Interviewer: Which surface does the binder cover on this target, a zinc transport system ATP-binding protein from Bacillota?

The target sequence: MYDINIENLSVYYGPVCALQNINLKVKSNEILGIMGPNGGGKTTLLKTILKIIKPTEGKVSIKGDSSIGYVPQFTVFNRSFPINVLDVVLMGKLSRKIKWFQKYSFKDKKDAEELINKLGLLELKNRQIGQLSGGQLQKVLIARALITDPKILILDEPTANLDTKAKKEIHEMLKKLSENKTILIVTHEMKDIFPYIDTAAYVNKTLHYYENPQKLKSEIFEKTYGYSIGTINKEKVIDKKITGHKEDEDDQRII

The starting 65-residue minibinder: MEMSPERKEIIEEIFELMDEVERKGGSQKEFKIILWNLLLAVESGTKTDEEFKEEIEEIREKLNQ

Predicted complex (target, then binder):
């Protein structure tokens, strides 16, 4: 059973093709890892699924108009902004457009507190978000996305800039959530994510789907380390250059 | 992460509004929630520059009531 069905999806920004003829089916209660180079179209794909961007061609279908929780990559919010954990989680109930005088019901507050407790954050409920560890803040942002009880959860780089322990905690939390939710994870951290995903997609203008993510892991390794001294291939050199950043040194399968 | 000059300017305006909310007092929590939500939208790329400018101006007008 599929919760997301993408058919012949293309997205153009003026003359620039960001995505070309994408086809993807995401099963219920599946964790899909979405990978690829920066600028390859991963963000465009997420925005199209979230209905922030309308496809130029093709369509995106969400089963039963299921709600989607979205966890963006955070980079700016570590400042001393005077807002607490409960407030942030409750913000997940707000509409995308400003609605002045929107009030949280008693049920909303109860749901937020129960969710905070379920994620092990109850003692932090009134803590200012600037005082949280990166891992704690990430859990709060996940709680914010979960407060509407979405069937589908989409996360953009959820473990970036977290230490090893915090990354493991987040991945284990997502694995438990996948028992009754469909999860899409965009990440460039290849070695850390493969034990926690069910399927994979590699996105670079086009999409290549892997029902067995170990095949993608193997293909990345072969492209990175598979050439010999006497073998020079433009495709292998280009692929190595595309994946050869500082972070590739920490992922032995990409250099 | 590098941001465009336009996005840096939007972030600066949001923090200026937060400072103004603190100086004026009153119903600060609703304004803080809205401004924090705008910061999330900046990072997620879920709004255009025009949408940010319109919402910032709406917040500014509301704050001066």
């Amino acid at each position: 059973m599929y919760d997301i069905n993408i058919e012949n999806l293309s997205v153009y920004y003026g003359p620039v093709c960001a995505l070309q003829n994408i086809n993807l089916k995401v099963k219920s209660n599946e964790i899909l890892g979405i990978m690829g180079p920066n600028g390859g179209g991963k963000t465009t794909l997420l925005k199209t699924i979230l209905k922030i961007i309308k496809p130029t061609e093709g369509k995106v279908s969400i089963k039963g108009d299921s709600s989607i929780g979205y966890v963006p990559q955070f980079t700016v919010f570590n400042r001393s902004f005077p807002i607490n954990v409960l407030d942030v989680v409750l913000m997940g109930k707000l509409s995308r457009k400003i609605k002045w005088f929107q009030k949280y019901s008693f049920k909303d507050k109860k749901d937020a507190e129960e969710l905070i407790n379920k994620l092990g954050l109850l003692e932090l409920k009134n803590r200012q978000i600037g005082q949280l560890s990166g891992g704690q803040l990430q859990k709060v942002l996940i709680a914010r996305a979960l407060i509407t009880d979405p069937k589908i959860l989409i996360l953009d780089e959820p473990t970036a800039n977290l230490d090893t322990k915090a990354k493991k905690e987040i991945h284990e939390m997502l694995k438990k959530l996948s028992e009754n939710k469909t999860i899409l994870i965009v990440t460039h951290e290849m070695k850390d994510i493969f034990p926690y995903i069910d399927t994979a997609a590699y996105v670079n203008k086009t999409l290549h789907y892997y029902e067995n993510p170990q095949k993608l892991k193997s293909e990345i390794f072969e492209k990175t380390y598979g050439y010999s001294i006497g073998t020079i291939n433009k495709e292998k050199v280009i692929d190595k250059k595309i994946t050869g950043h500082k972070e590739d040194e920490d992922d032995q399968r990409i250099i | 992460m590098e941001m465009s000059p336009e996005r840096k300017e939007i972030i600066e305006e949001i923090f200026e509004l937060m400072d103004e909310v603190e100086r004026k007092g009153g119903s600060q929590k609703e304004f803080k929630i809205i401004l924090w939500n705008l910061l999330l939208a900046v990072e997620s790329g879920t709004k255009t520059d025009e949408e940010f400018k319109e919402e910032i101006e709406e917040i500014r007008e509301k704050l001066n009531q």

Designer: Mostly loops. The target's stretch from P72 to I83 is largely hydrophobic, while its R96 to F101 mixes positive charges with oily side chains. Its helices add D87, M91 and R144. The binder has three helices, and the second makes most of the contact. Every structure and effect here comes from comparing computed predictions, not from measurement.

Interviewer: What happens to binding with F31→D?

Designer: It likely goes down. F31, in the binder's second helix, rests against the target's W100, and with aspartate no reliable binding arrangement emerges. A charge probably suits that aromatic neighbour poorly. The start remains the running best.

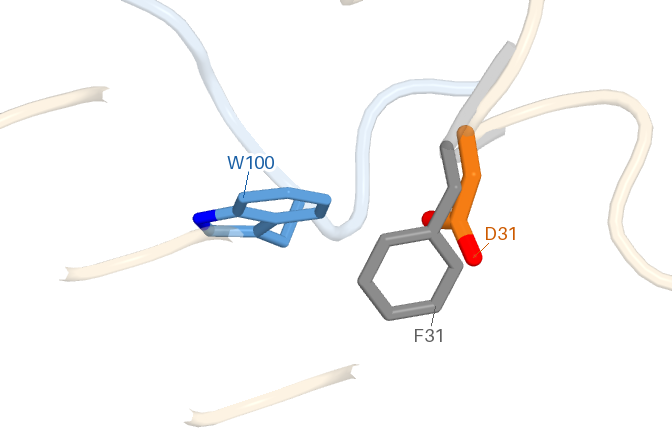
F31→D beside the target's W100, with the old side chain gray, the new one orange and target residues blue. Only one of the repeated predictions is pictured each time, with dashes for its possible hydrogen bonds; the discussion ignores those that don't recur across predictions.

Interviewer: Is M1→Q + K62→V enhancing, neutral or detrimental?

Designer: Neutral, as modelled, so neither is kept. Binder position 1 has no lasting contact either way. In the third helix, valine keeps lysine's contact with the target's W100 but loses F101, apparently at little cost.

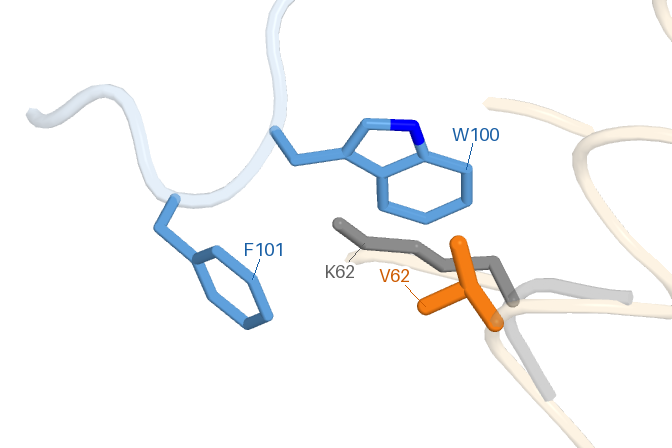
K62→V with the target's W100 and F101.

Interviewer: Is binding preserved, improved or reduced after E22→V + L40→S?

Designer: Greatly improved in the prediction, making this the running best. In the first helix, E22 only grazes the target's P82, whereas valine settles against F81 and P82, a plausible hydrophobic match. In the second, serine replaces leucine's packing against the target's R144 with a hydrogen bond. Neither mutation can take sole credit.

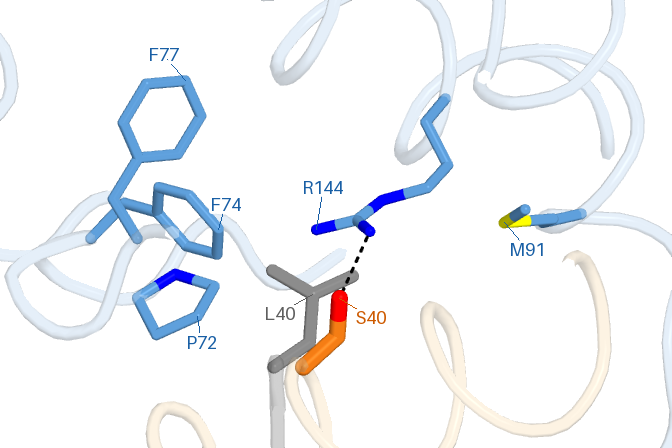
L40→S among the target's P72, F74, F77, M91 and R144.

Interviewer: Does the I34→V + W36→Y design lose affinity?

Designer: Yes, a large loss is predicted. Valine still meets the target's I98 and W100. Tyrosine stays in tryptophan's hydrophobic pocket but no longer reaches the target's F74 and F77. The smaller ring may fill it less well, though both mutations could contribute.

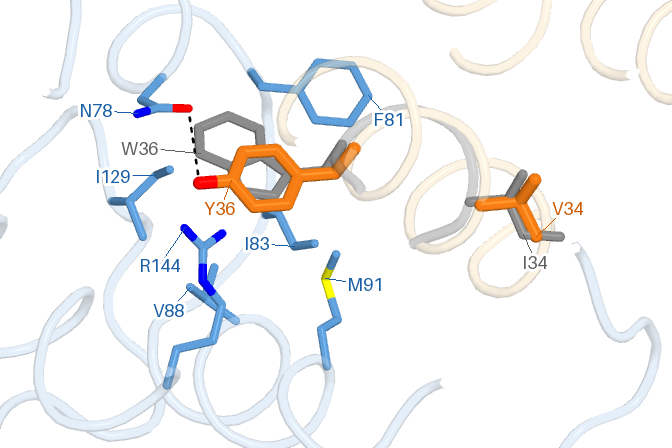
W36→Y and I34→V, with target residues including F81, I83, V88, M91 and I129.

Interviewer: Where does binding go with I34→V + S40→L?

Designer: Likely down. Valine again keeps its partners, while leucine trades serine's hydrogen bond for packing against the target's F74 and R144. That trade may hurt, as may the shorter side chain at binder position 34. The running best stands.

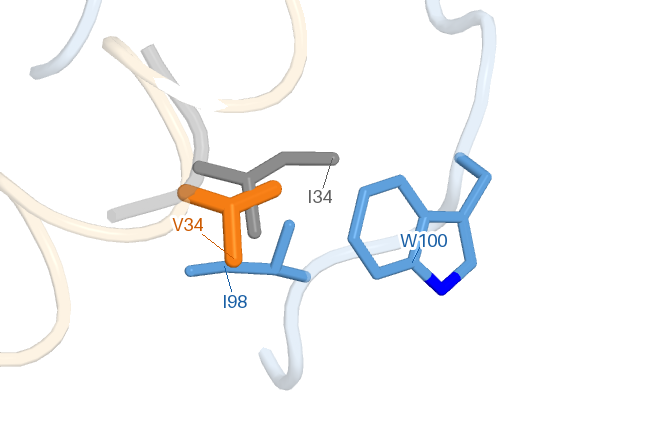
I34→V beside the target's I98 and W100.

Interviewer: How would you classify E58→K?

Designer: As strongly detrimental to predicted affinity. E58, in the binder's third helix, hydrogen-bonds to the target's W100. Lysine cannot accept that bond and finds no stable partner. Its positive charge may also be unwelcome beside this basic loop.

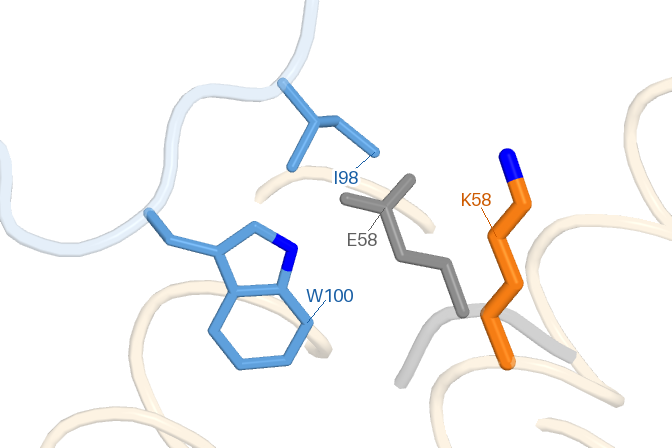
E58→K near the target's I98 and W100.

Interviewer: Does S40→Y preserve, improve or reduce binding?

Designer: It improves computed binding and joins V22 in the running best. Serine's hydrogen bond gives way to a ring lying against the target's P72, F74, L141 and R144, and the binder's N37 now bonds to that arginine. Tyrosine may suit this mixed site by offering broad packing with a polar tip, which leucine lacks.

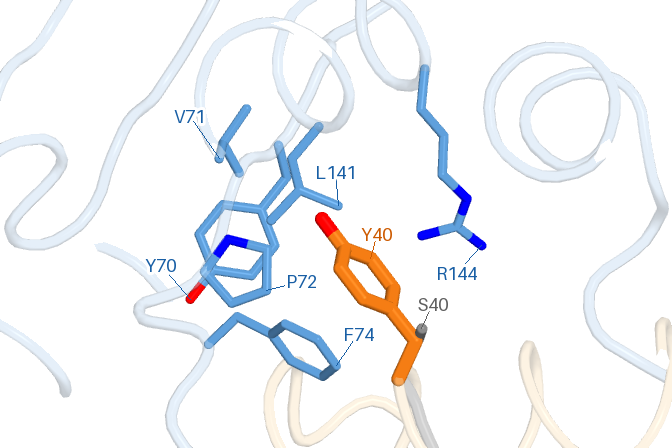
S40→Y among the target's Y70, V71, P72, F74, L141 and R144.

Interviewer: Does E55→V cost affinity?

Designer: Yes, a great deal, by prediction. Both side chains touch the target's I98 from the third helix, but the binder shifts, and its first helix exchanges contacts. The local packing doesn't explain this, though losing an acid near the basic loop might.

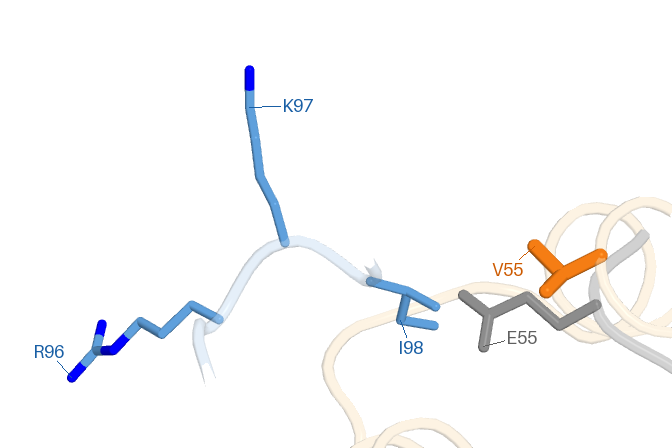
E55→V beside the target's R96, K97 and I98.

Interviewer: What does N37→R + L39→F do to binding?

Designer: It likely falls sharply. In the second helix, arginine gives up asparagine's hydrogen bond to the target's R144 and reaches L94 and the S95 backbone. Phenylalanine adds the target's F74 and F77, but the binder's I11 and F15 lose the target's V76. The bulkier pair may disturb the fit.

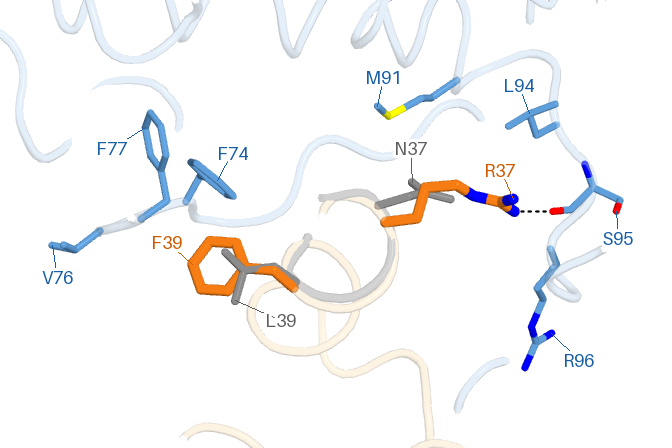
N37→R and L39→F, with target residues including F74, V76, F77, M91, L94 and S95.

Interviewer: Would you call E30→L + N37→Q enhancing, neutral or detrimental?

Designer: Highly detrimental, as computed. Leucine, early in the second helix, keeps the target's W100 but loses glutamate's bond to the F101 backbone. Glutamine, like arginine, leaves the target's R144 for S95. Asparagine's short reach may matter, but neither design isolates it.

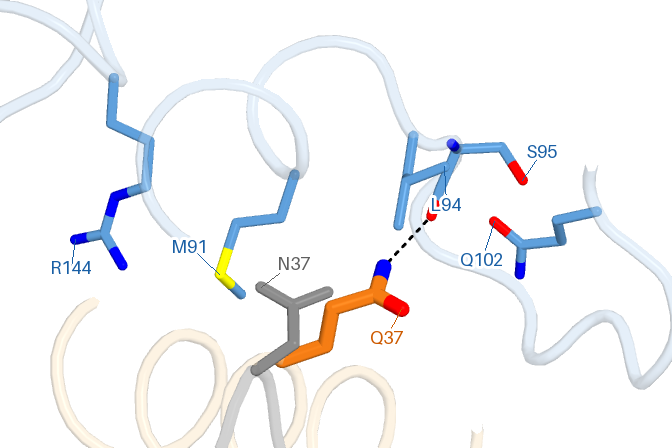
N37→Q among the target's M91, L94, S95, Q102 and R144.

Interviewer: Is binding preserved, improved or reduced following F31→M + K32→L?

Designer: Much reduced, in the prediction. Methionine still touches the target's W100, while leucine keeps P82 but loses lysine's contact with F81. First-helix contacts with the target's N78 and P82 also go. Either the aromatic ring or lysine's long chain could be what is missed.

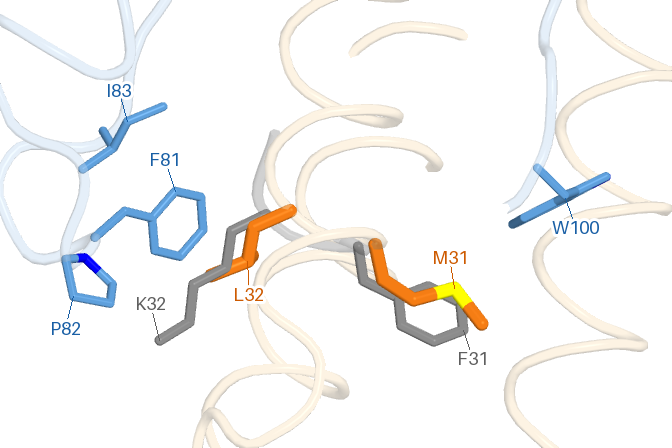
K32→L and F31→M with the target's F81, P82, I83 and W100.

Interviewer: Does the E30→W design lose affinity?

Designer: No, predicted affinity is preserved. Tryptophan spreads across the target's L94, W100, Q102 and Y104, bonding to the backbone of W100 instead of F101. The wider contact brings no clear advantage, so the running best keeps E30.

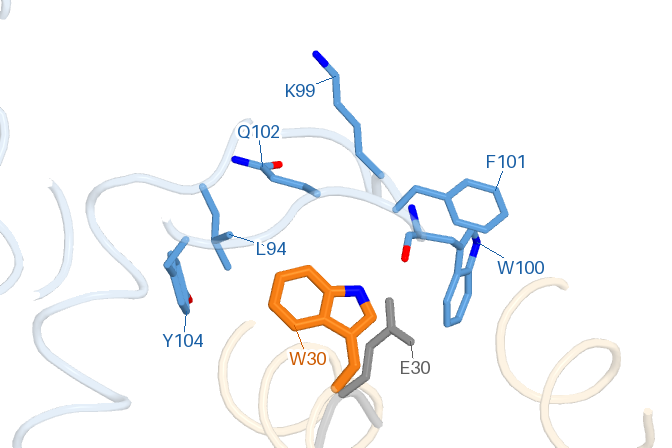
E30→W with target residues including L94, W100, F101, Q102 and Y104.

Interviewer: What happens with E58→D + I59→L?

Designer: Binding likely drops. Aspartate retains the hydrogen bond to the target's W100, and leucine still touches that ring but loses I98. Both mutations conserve chemistry, so length or branching probably matters along the third helix.

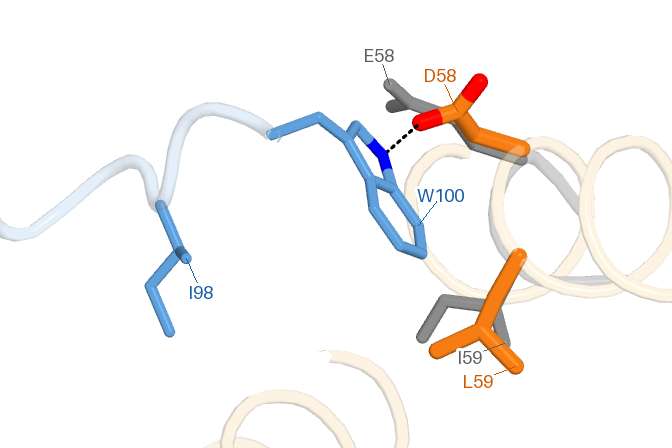
I59→L and E58→D beside the target's I98 and W100.

Interviewer: How do you classify I33→M + E55→V?

Designer: As very detrimental to modelled binding. Methionine extends from the second helix beyond isoleucine's partner, the target's M91, to D87 and Y104. Valine keeps the target's I98, but the binder's I59 loses it. E55→V does heavy damage alone, so methionine's effect is unclear.

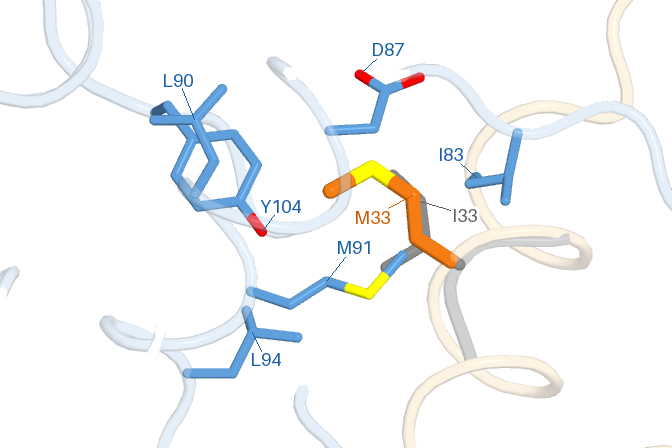
I33→M with target residues including D87, M91 and Y104.

Interviewer: Does M3→F + E43→D leave binding preserved, improved or reduced?

Designer: Improved, by prediction, and both enter the running best. Near the binder's N-terminus, phenylalanine reaches the target's V76, where methionine has no regular partner. Aspartate, late in the second helix, keeps glutamate's contacts and adds packing against the target's Q73 and T75, plus a bond to the T75 backbone. The shorter acid may fit this loop more snugly, but either mutation could supply the gain.

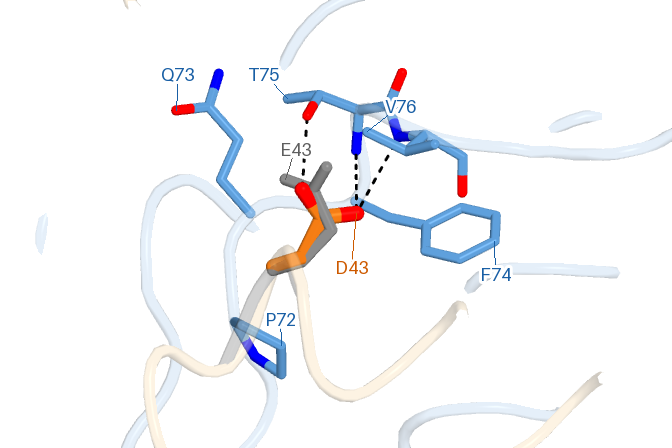
E43→D along the target's P72, Q73, F74, T75 and V76.

Interviewer: Is affinity lost with E30→S + Y40→H?

Designer: Yes, it is expected to fall. Serine only brushes the target's W100 and F101, without glutamate's backbone bond. Histidine hydrogen-bonds to the target's R144 but loses F74 and L141. Both side chains shrink, and either loss of reach could be responsible.

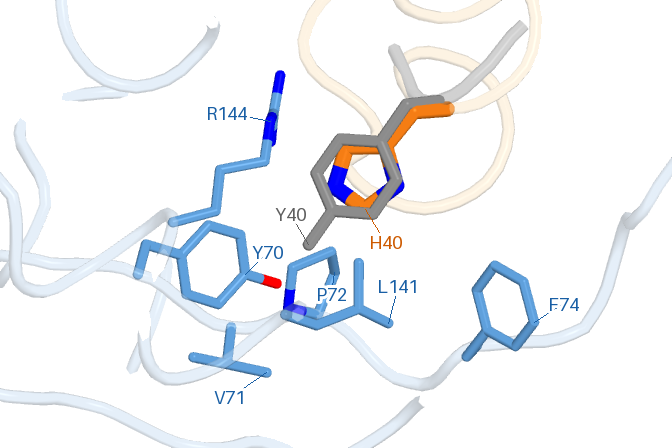
Y40→H among the target's Y70, V71, P72, F74, L141 and R144.

Interviewer: Which design comes out best overall?

Designer: The one carrying M3→F + E22→V + L40→Y + E43→D. It is predicted to bind far better than the start, with a confidently modelled interface.

Its sequence: MEFSPERKEIIEEIFELMDEVVRKGGSQKEFKIILWNLLYAVDSGTKTDEEFKEEIEEIREKLNQ

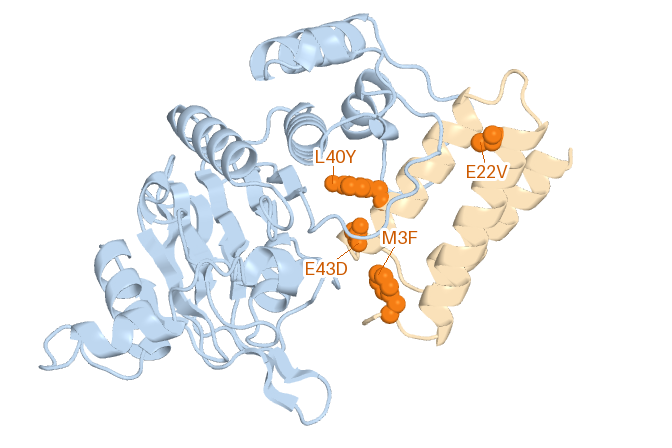
The whole final complex, with the target pale blue, the binder pale orange and side chains that differ from the start as orange spheres.

Interviewer: What does this target want from a binder?

Designer: The predictions favor large aromatics on the second helix: W36 in the pocket lined by the target's F81, I83, V88 and M91, and Y40 against its P72, F74, L141 and R144. Beside them, they favor short polar side chains, with the binder's N37 bonding to the target's R144 and its D43 to the target's T75 and V76. The binder's F3 and V22 add hydrophobic contacts. Apart from Y40, these preferences rest on paired mutations.

Around the target's I98 and W100, the predictions favor the binder's aromatic F31, branched I34 and I59, and acidic E55 and E58. Binder positions 1 and 62 tolerate change, and position 30 accepts glutamate or tryptophan, both of which bond to the target's backbone. The clearest things to avoid are aspartate at binder position 31, valine at 55 and lysine at 58. Longer side chains at 37 also look risky, and added contacts alone do not ensure better predicted binding.